Designing a nanobody against a YbaY family lipoprotein

The target, a YbaY family lipoprotein from Alphaproteobacteria: MTMTRKTLLAGLLATGVAACIGQAQAQAQTQGPGRSGLDGGRLTGTVAYRERIALPRDAVIEISLVDVARQDAPARRIARTRIVSRGRQPPIPFVLSYPSDRSRDGYAEYAVQARIESRGQLLFITDTRNALPPGGRIDLMLVRVDR

The starting nanobody: EVQLLESGGGLVQAGDSLRLSCAASGRTLSRYIVGWFRQAPGKEREFVAAISWSGSRTYYADSVKGRFTISRDNAKNTVYLQMNSLKPEDTAIYYCAADYSRLGYLTVERDEYSYWGQGTQVTVSS

Here is the predicted structure of the unmutated complex.
């Protein structure tokens, strides 16, 4: 009883687990930042800024996933979510679900952008490039739009 | 905060040219991407052309490529749309739109532009 159970479990688990793990990691690596297509998924994280300015209750936080690979073409929006602040203050958590994507030219470069607007006025925006992270989590630091 | 005013529209014949202007006030356009959109009767507002804040990048809808040219003069705080070889299908209200710089990226999505002009009518008769 002891030898039969141990042998079967050890052999089956070792073979199956190693094969599945290798396949999943290879697929995740091929889905990495910005070379081929994108399998659907979820991006989570926070939006914040350094200024000690209260976020208006009606402020809208928009987070977008875009493809910016082509220099001679506009950024292509893959997904977007909008959050009304409703009294929350930074850091504000977000979830962005995104679909699978296939670049027309076989190349894509995915970036995450965020902006905050209130009453039609842009208040804060990401001003650095934020690549789509392989781990599915990113904390975005926005800068105040002045002038 | 940015106020946009289109001008230069009118009634023309097929094959004619027009130049639209989009003058900005309140803030300079030098930090903004600018796009032109149009809306024909019974249709949704559609993208026409866009230009990066420096002017180094431009993009055109397929329906106007080769006939329309977008340009900017930041000293005059103005963006232009030169429309050549006009067709009756170009009949629409033309809108100028602006959005704060996104690291130089352009967009064709109308909901990504924060500021809009009131529009100028272009009518192309056959």
């Amino acid at each position: 009883m002891t030898m039969t159970r141990k042998t079967l479990l050890a052999g089956l688990l070792a073979t199956g687990v190693a094969a599945c793990i290798g396949q999943a990691q290879a697929q995740a690596q091929t889905q990495g930042p910005g070379r081929s297509g994108l399998d659907g998924g979820r991006l989570t994280g926070t939006v914040a800024y350094r200024e000690r300015i209260a976020l208006p209750r009606d402020a809208v936080i928009e987070i977008s996933l875009v493809d910016v690979a082509r220099q001679d073409a506009p950024a292509r929006r893959i997904a977007r979510t909008r959050i009304v602040s409703r009294g929350r203050q930074p850091p504000i958590p977000f979830v962005l679900s995104y679909p699978s994507d296939r670049s027309r030219d076989g190349y894509a470069e995915y970036a995450v952008q965020a902006r905050i607007e209130s009453r039609g006025q842009l208040l804060f925006i990401t001003d650095t490039r934020n690549a789509l992270p392989p781990g599915g989590r990113i904390d975005l630091m926005l800068v105040r739009v002045d002038r | 905060e940015v106020q946009l005013l289109e001008s230069g529209g009118g009634l023309v014949q097929a094959g004619d040219s027009l130049r639209l202007s989009c003058a900005a006030s309140g803030r300079t356009l030098s930090r903004y991407i600018v796009g032109w959109f149009r809306q024909a009767p019974g249709k949704e507002r559609e993208f026409v052309a866009a230009i990066s804040w420096s002017g180094s990048r431009t993009y055109y809808a397929d329906s106007v490529k080769g006939r329309f040219t977008i340009s900017r003069d930041n000293a005059k705080n103005t963006v232009y749309l030169q429309m050549n070889s006009l067709k009756p299908e170009d009949t629409a209200i033309y809108y100028c739109a602006a959005d704060y710089s996104r690291l130089g990226y352009l967009t064709v999505e109308r909901d990504e532009y924060s500021y809009w002009g009131q529009g100028t009518q272009v009518t192309v008769s056959s």

The site includes a target loop from Gln71 to Ala75, a basic strand surface bearing Arg77, Arg80 and Arg115, and a hydrophobic patch around Leu122, Ile125 and Val145. The nanobody's CDR3 spans all these areas, while CDR2 meets the loop and CDR1 reaches the target's C-terminus.

All structures and outcomes here are computed, not measured. Numbering runs sequentially along each chain, without an antibody scheme. Every change is in the binder, and each variant is built on and compared with the reference, the best design so far.

Problem: Is D99K+S114Y likely to gain or lose affinity for the target?

Solution: It is predicted to lose affinity. In the reference, binder Asp99 forms a salt bridge with target Arg115, and binder Ser114 hydrogen-bonds to the same arginine. Lysine may be repelled there, but the variant has no reliable bound structure, and neither change can be blamed alone.

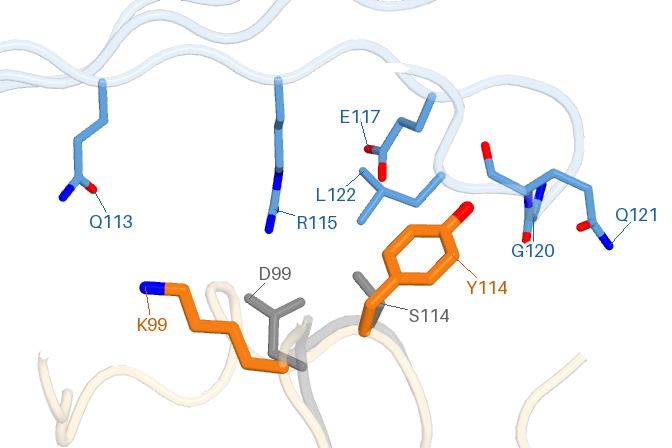
D99K+S114Y near target Arg115, Glu117 and Leu122, with old side chains in gray, new ones in orange and target residues in blue. Throughout, dashed lines are the polar contacts of just the one model drawn; the text counts only contacts that most of the models share.

Problem: Is R57N+Y59L predicted to be a stronger or weaker binder than the reference?

Solution: Weaker, by prediction. Binder Arg57 hydrogen-bonds to target Gln71, while binder Tyr59 rests against target Ala73 and Pro74. The shorter replacements may reach this loop less well, though their placement is uncertain.

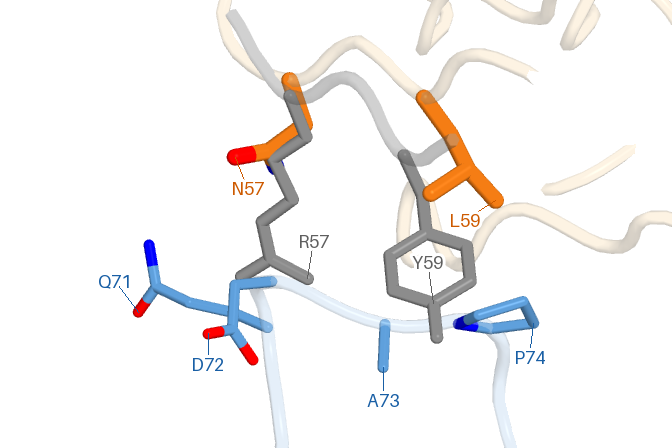
R57N+Y59L beside target Gln71, Asp72, Ala73 and Pro74.

Problem: Would you expect D99L+E112Y to improve on the reference?

Solution: No, it is a predicted step backward. Binder Asp99 and Glu112 give up their salt bridges to target Arg115 and Arg77, respectively. Removing both acids plausibly suits this basic surface poorly, but no dependable complex emerges to confirm it.

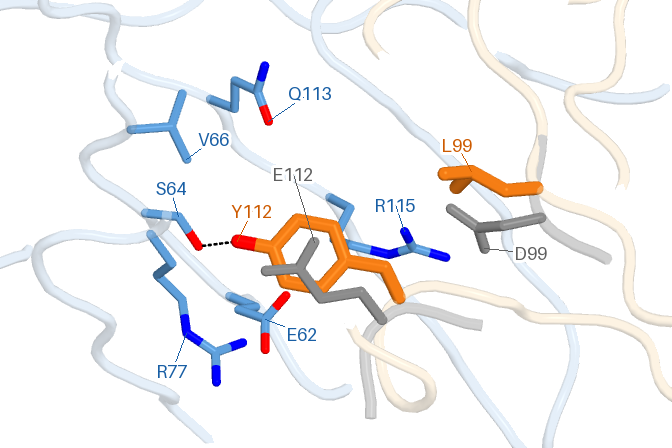
D99L+E112Y with target Glu62, Arg77, Gln113 and Arg115.

Problem: Does Y59W+S114I stand to gain or lose affinity?

Solution: The predicted gain is large, and this variant becomes the reference. Binder Trp59 keeps the tyrosine's contacts with target Ala73 and Pro74 and extends to Asp72. Binder Ile114 trades serine's hydrogen bond to target Arg115 for packing against target Glu117, Gly120, Gln121 and Leu122. A broader ring and a branched hydrocarbon probably bury more surface, though the credit cannot be divided.

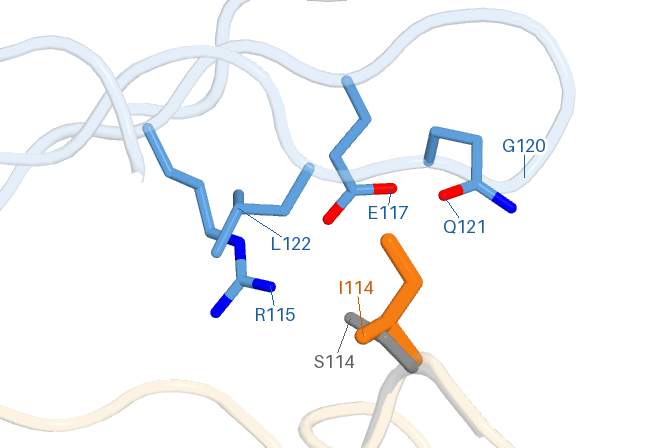
S114I among target Arg115, Glu117, Gly120, Gln121 and Leu122.

Problem: Should we expect R31D+Y100H to bind more strongly or more weakly?

Solution: Far more weakly, in the prediction. Binder Arg31 pairs with target Asp146, and binder Tyr100 covers target Leu122, Ile125 and Val145. The variant cannot be placed with confidence, but aspartate would face a like charge, and histidine would offer the hydrophobic patch a smaller, more polar ring.

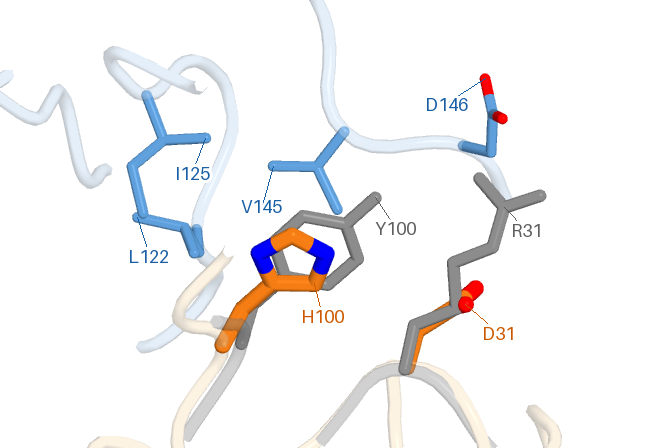
R31D+Y100H laid onto the reference's pose, with target Leu122, Ile125, Val145 and Asp146.

Problem: Is R110A+E112D predicted to be an improvement?

Solution: Yes, an improvement, and both changes carry forward. Binder position 110 makes no lasting target contact as either residue. Binder Glu112 bridges to target Arg77, whereas Asp112 engages Arg80 as well, despite lying near the like charge of target Glu62. The shorter acid may fit these arginines better, although R110A could also help by removing positive charge.

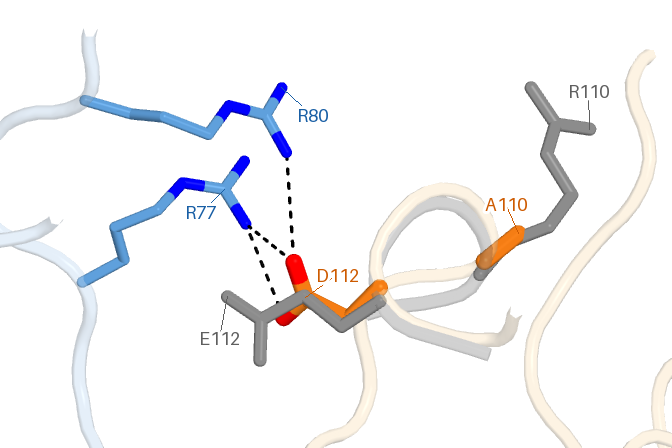
R110A+E112D with target Arg77 and Arg80.

Problem: Is affinity likely to rise or fall with L106F+T107G?

Solution: It is predicted to fall. Binder Leu106 makes a backbone-to-backbone hydrogen bond with target Ala75, while phenylalanine only grazes target Pro74 and Ala75. Glycine loses binder Thr107's faint contact with that proline. The nanobody shifts: its Arg102 gains target Ile125, but packing against target Gln71, Asp127 and Val68 disappears. Added bulk or flexibility may be reseating CDR3.

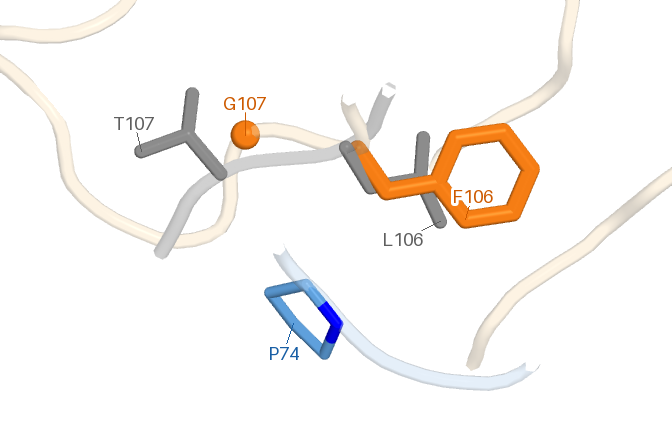
L106F+T107G beside target Pro74.

Problem: Is W59V+L106K modelled as a stronger or weaker binder?

Solution: It is modelled as much weaker. Valine lacks the broad face that binder Trp59 lays on target Ala73 and Pro74, and lysine brings a charge to where the binder's backbone meets target Ala75. Either could disturb this nonpolar contact, though there is no trustworthy arrangement to inspect.

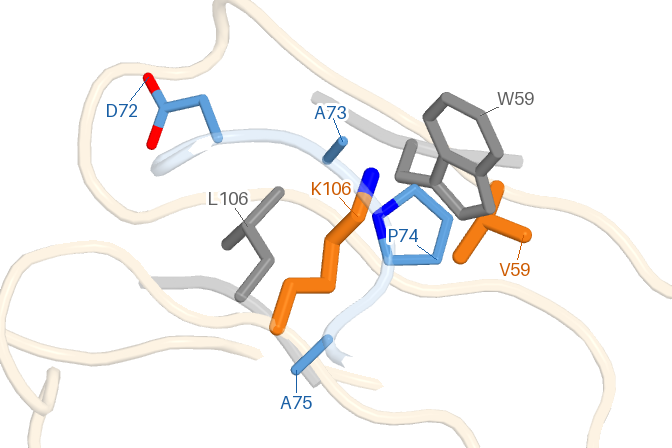
W59V+L106K along target Asp72, Ala73, Pro74 and Ala75.

Problem: Would you predict an improvement from R57I+L106A+Y115E?

Solution: No, the prediction is a large step backward. In the reference, binder Arg57 holds target Gln71, binder Leu106 bonds to the backbone of target Ala75, and binder Tyr115 hydrogen-bonds to target Gln121 and Leu122. With all these altered and the new geometry unresolved, the cause stays open.

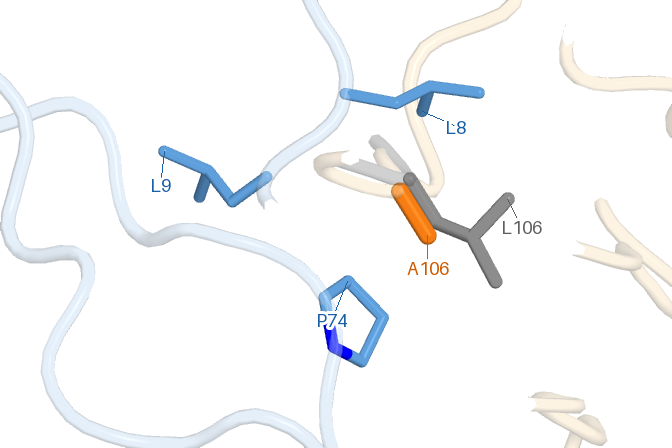
L106A with target Leu8, Leu9 and Pro74.

Problem: Is L106F+D112S likely to gain or lose affinity?

Solution: A loss is predicted. This time binder Phe106 preserves the backbone bond to target Ala75 and leans on Pro74. Binder Ser112 hydrogen-bonds to target Arg77, replacing aspartate's salt bridges to Arg77 and Arg80. The missing charge is a plausible cause, even though binder Arg31 gains a bridge to target Asp146, but phenylalanine may contribute.

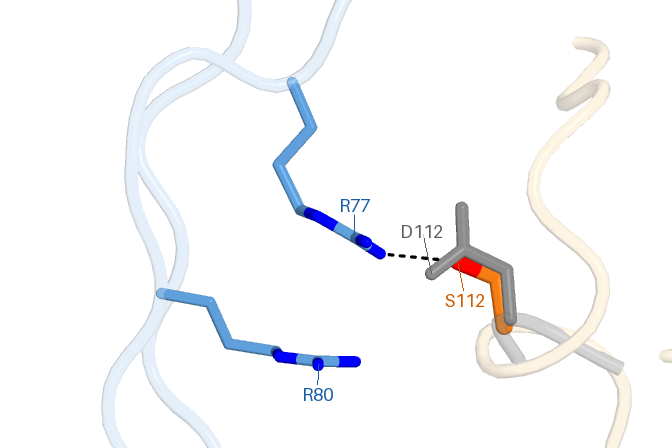
D112S facing target Arg77 and Arg80.

Problem: Does L103S+D111Q make for stronger or weaker predicted binding?

Solution: Predicted binding is far weaker. Binder Leu103 lies against target Asp127 and Thr128, where serine finds no steady contact. Binder Asp111 forms salt bridges with target Arg77 and Arg80, while neutral glutamine merely rests against the latter. Lost packing and lost charge pairing may both matter.

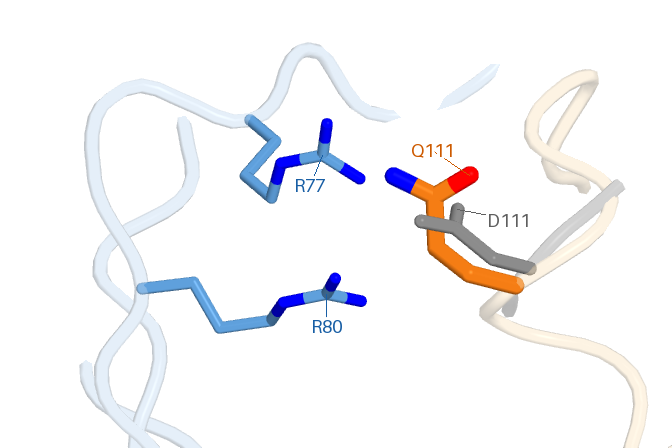
D111Q facing target Arg77 and Arg80.

Problem: Is Y105L+D112Q+Y115L expected to improve on the reference?

Solution: No, it is a large predicted setback. Binder Tyr105 sits against target Val68, which leucine only brushes. Binder Gln112 exchanges aspartate's salt bridges for hydrogen bonds to target Glu62 and Arg115, and binder Leu115 lets go of target Gln121 and Leu122. The nanobody moves, drawing its Ile114 off target Leu122, and new contacts with target Asp127 and Arg77 apparently fail to compensate.

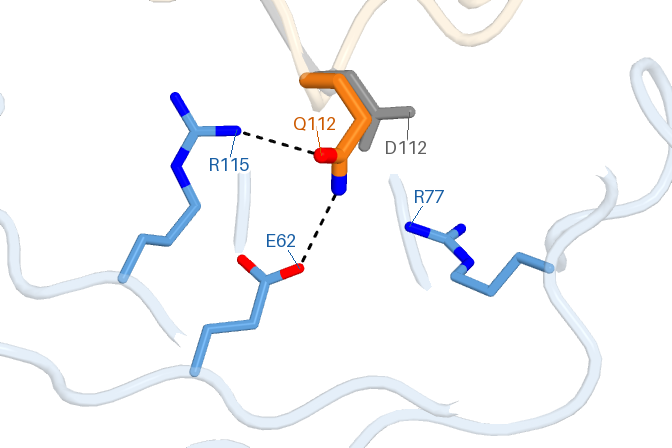
D112Q with target Glu62, Arg77 and Arg115, the old binder laid onto the new pose.

Problem: Is W59Y+Y105I likely to raise or lower affinity?

Solution: It lowers predicted affinity. Binder Tyr59 still meets target Ala73 and Pro74, and binder Ile105 keeps target Val68 while adding Ala75, so local contacts do not explain the result. The nanobody does shift, and its Arg57 loses packing against target Gln71, suggesting that the larger rings help set its position.

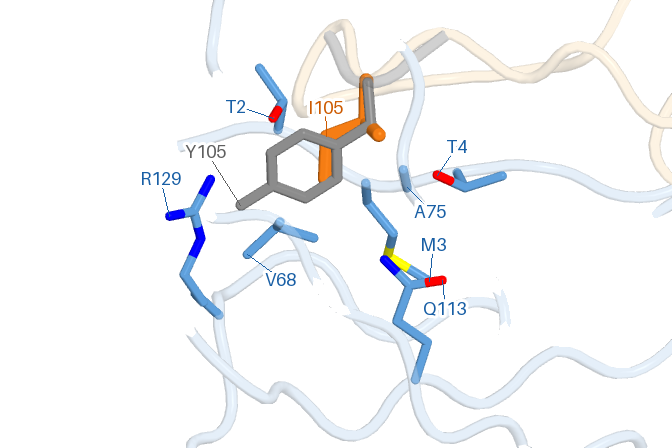
Y105I with target Val68, Ala75, Gln113 and Arg129.

Problem: Is G55L+D99V+Y115Q predicted to be a stronger or weaker binder?

Solution: It is computed to be stronger and becomes the reference. Binder position 55 has no steady target contact before or after. Binder Val99 gives up the salt bridge to target Arg115, only skimming that residue and Leu122. Binder Gln115 drops tyrosine's hydrogen bonds and just reaches target Gly120.

Elsewhere, binder Tyr100 and Ile114 leave target Leu122, binder Arg102 settles against target Ile125 and Asp127, and binder Arg27 hydrogen-bonds to the backbone of target Arg147. The changed residues' own contacts do not explain the gain, which may come from this rearrangement. Evidently neither Asp99 nor Tyr115 is indispensable to the binder.

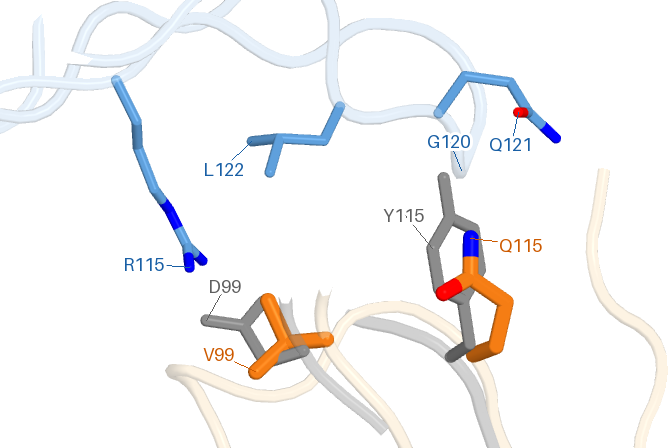
D99V+Y115Q near target Arg115, Gly120, Gln121 and Leu122.

Problem: Would you expect L29I+R57Y to be an improvement?

Solution: No, it is predicted to be roughly equal, so the reference stays. Neither residue at binder position 29 keeps contact with the target. Binder Tyr57 replaces arginine's hydrogen bond to the backbone of target Gln71 with packing against Gln71 and Asp72. Binder Leu106 gains target Ala73, while binder Glu109 and Asp111 lose their bridges to target Arg77. These exchanges may simply cancel.

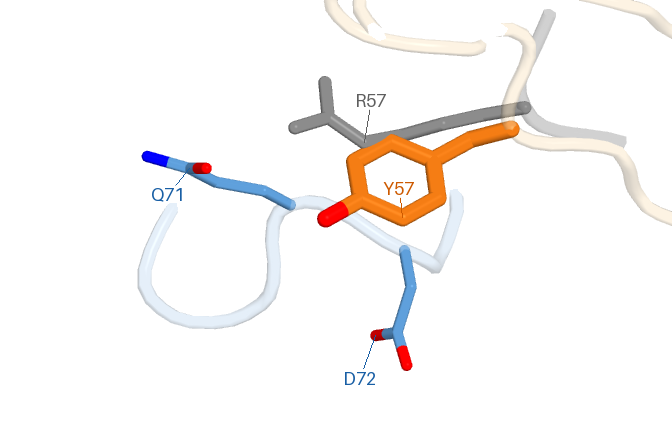
R57Y beside target Gln71 and Asp72.

The best design overall carries G55L+Y59W+D99V+R110A+E112D+S114I+Y115Q. It is predicted to bind far better than the starting nanobody, with a confidently modelled interface.

Its sequence: EVQLLESGGGLVQAGDSLRLSCAASGRTLSRYIVGWFRQAPGKEREFVAAISWSLSRTWYADSVKGRFTISRDNAKNTVYLQMNSLKPEDTAIYYCAAVYSRLGYLTVEADDYIQWGQGTQVTVSS

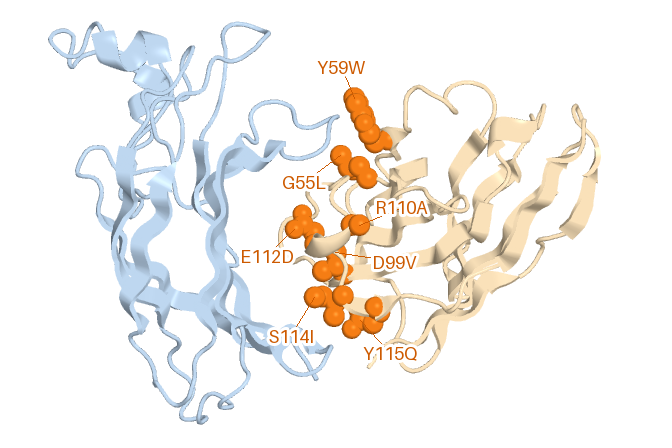
The whole final complex, with the target in pale blue, the binder in pale orange and side chains that differ from the start as orange spheres.

What, then, does this target want? The predictions favor acids at binder positions 109, 111 and 112, facing the cluster of target Arg77, Arg80 and Arg82. Along the target's Ala73 to Ala75 stretch, they favor nonpolar cover from binder Trp59, Leu106 and Val108, with a backbone hydrogen bond from Leu106. Binder position 57 appears to accept arginine or tyrosine.

The favored interface also sets binder Tyr100 on target Ile125 and Val145, binder Tyr105 on target Val68, and the branched binder Ile114 on target Gly120 and Gln121. Binder Arg102 and Leu103 supply charge and packing at target Asp127, and binder Arg27 holds target Arg147.

The predictions disfavor variants that neutralize binder positions 111 or 112, shrink 59, 100, 103 or 105, or replace Leu106. Because every change comes in combination, these preferences are firmer for the sets tried than for any single residue.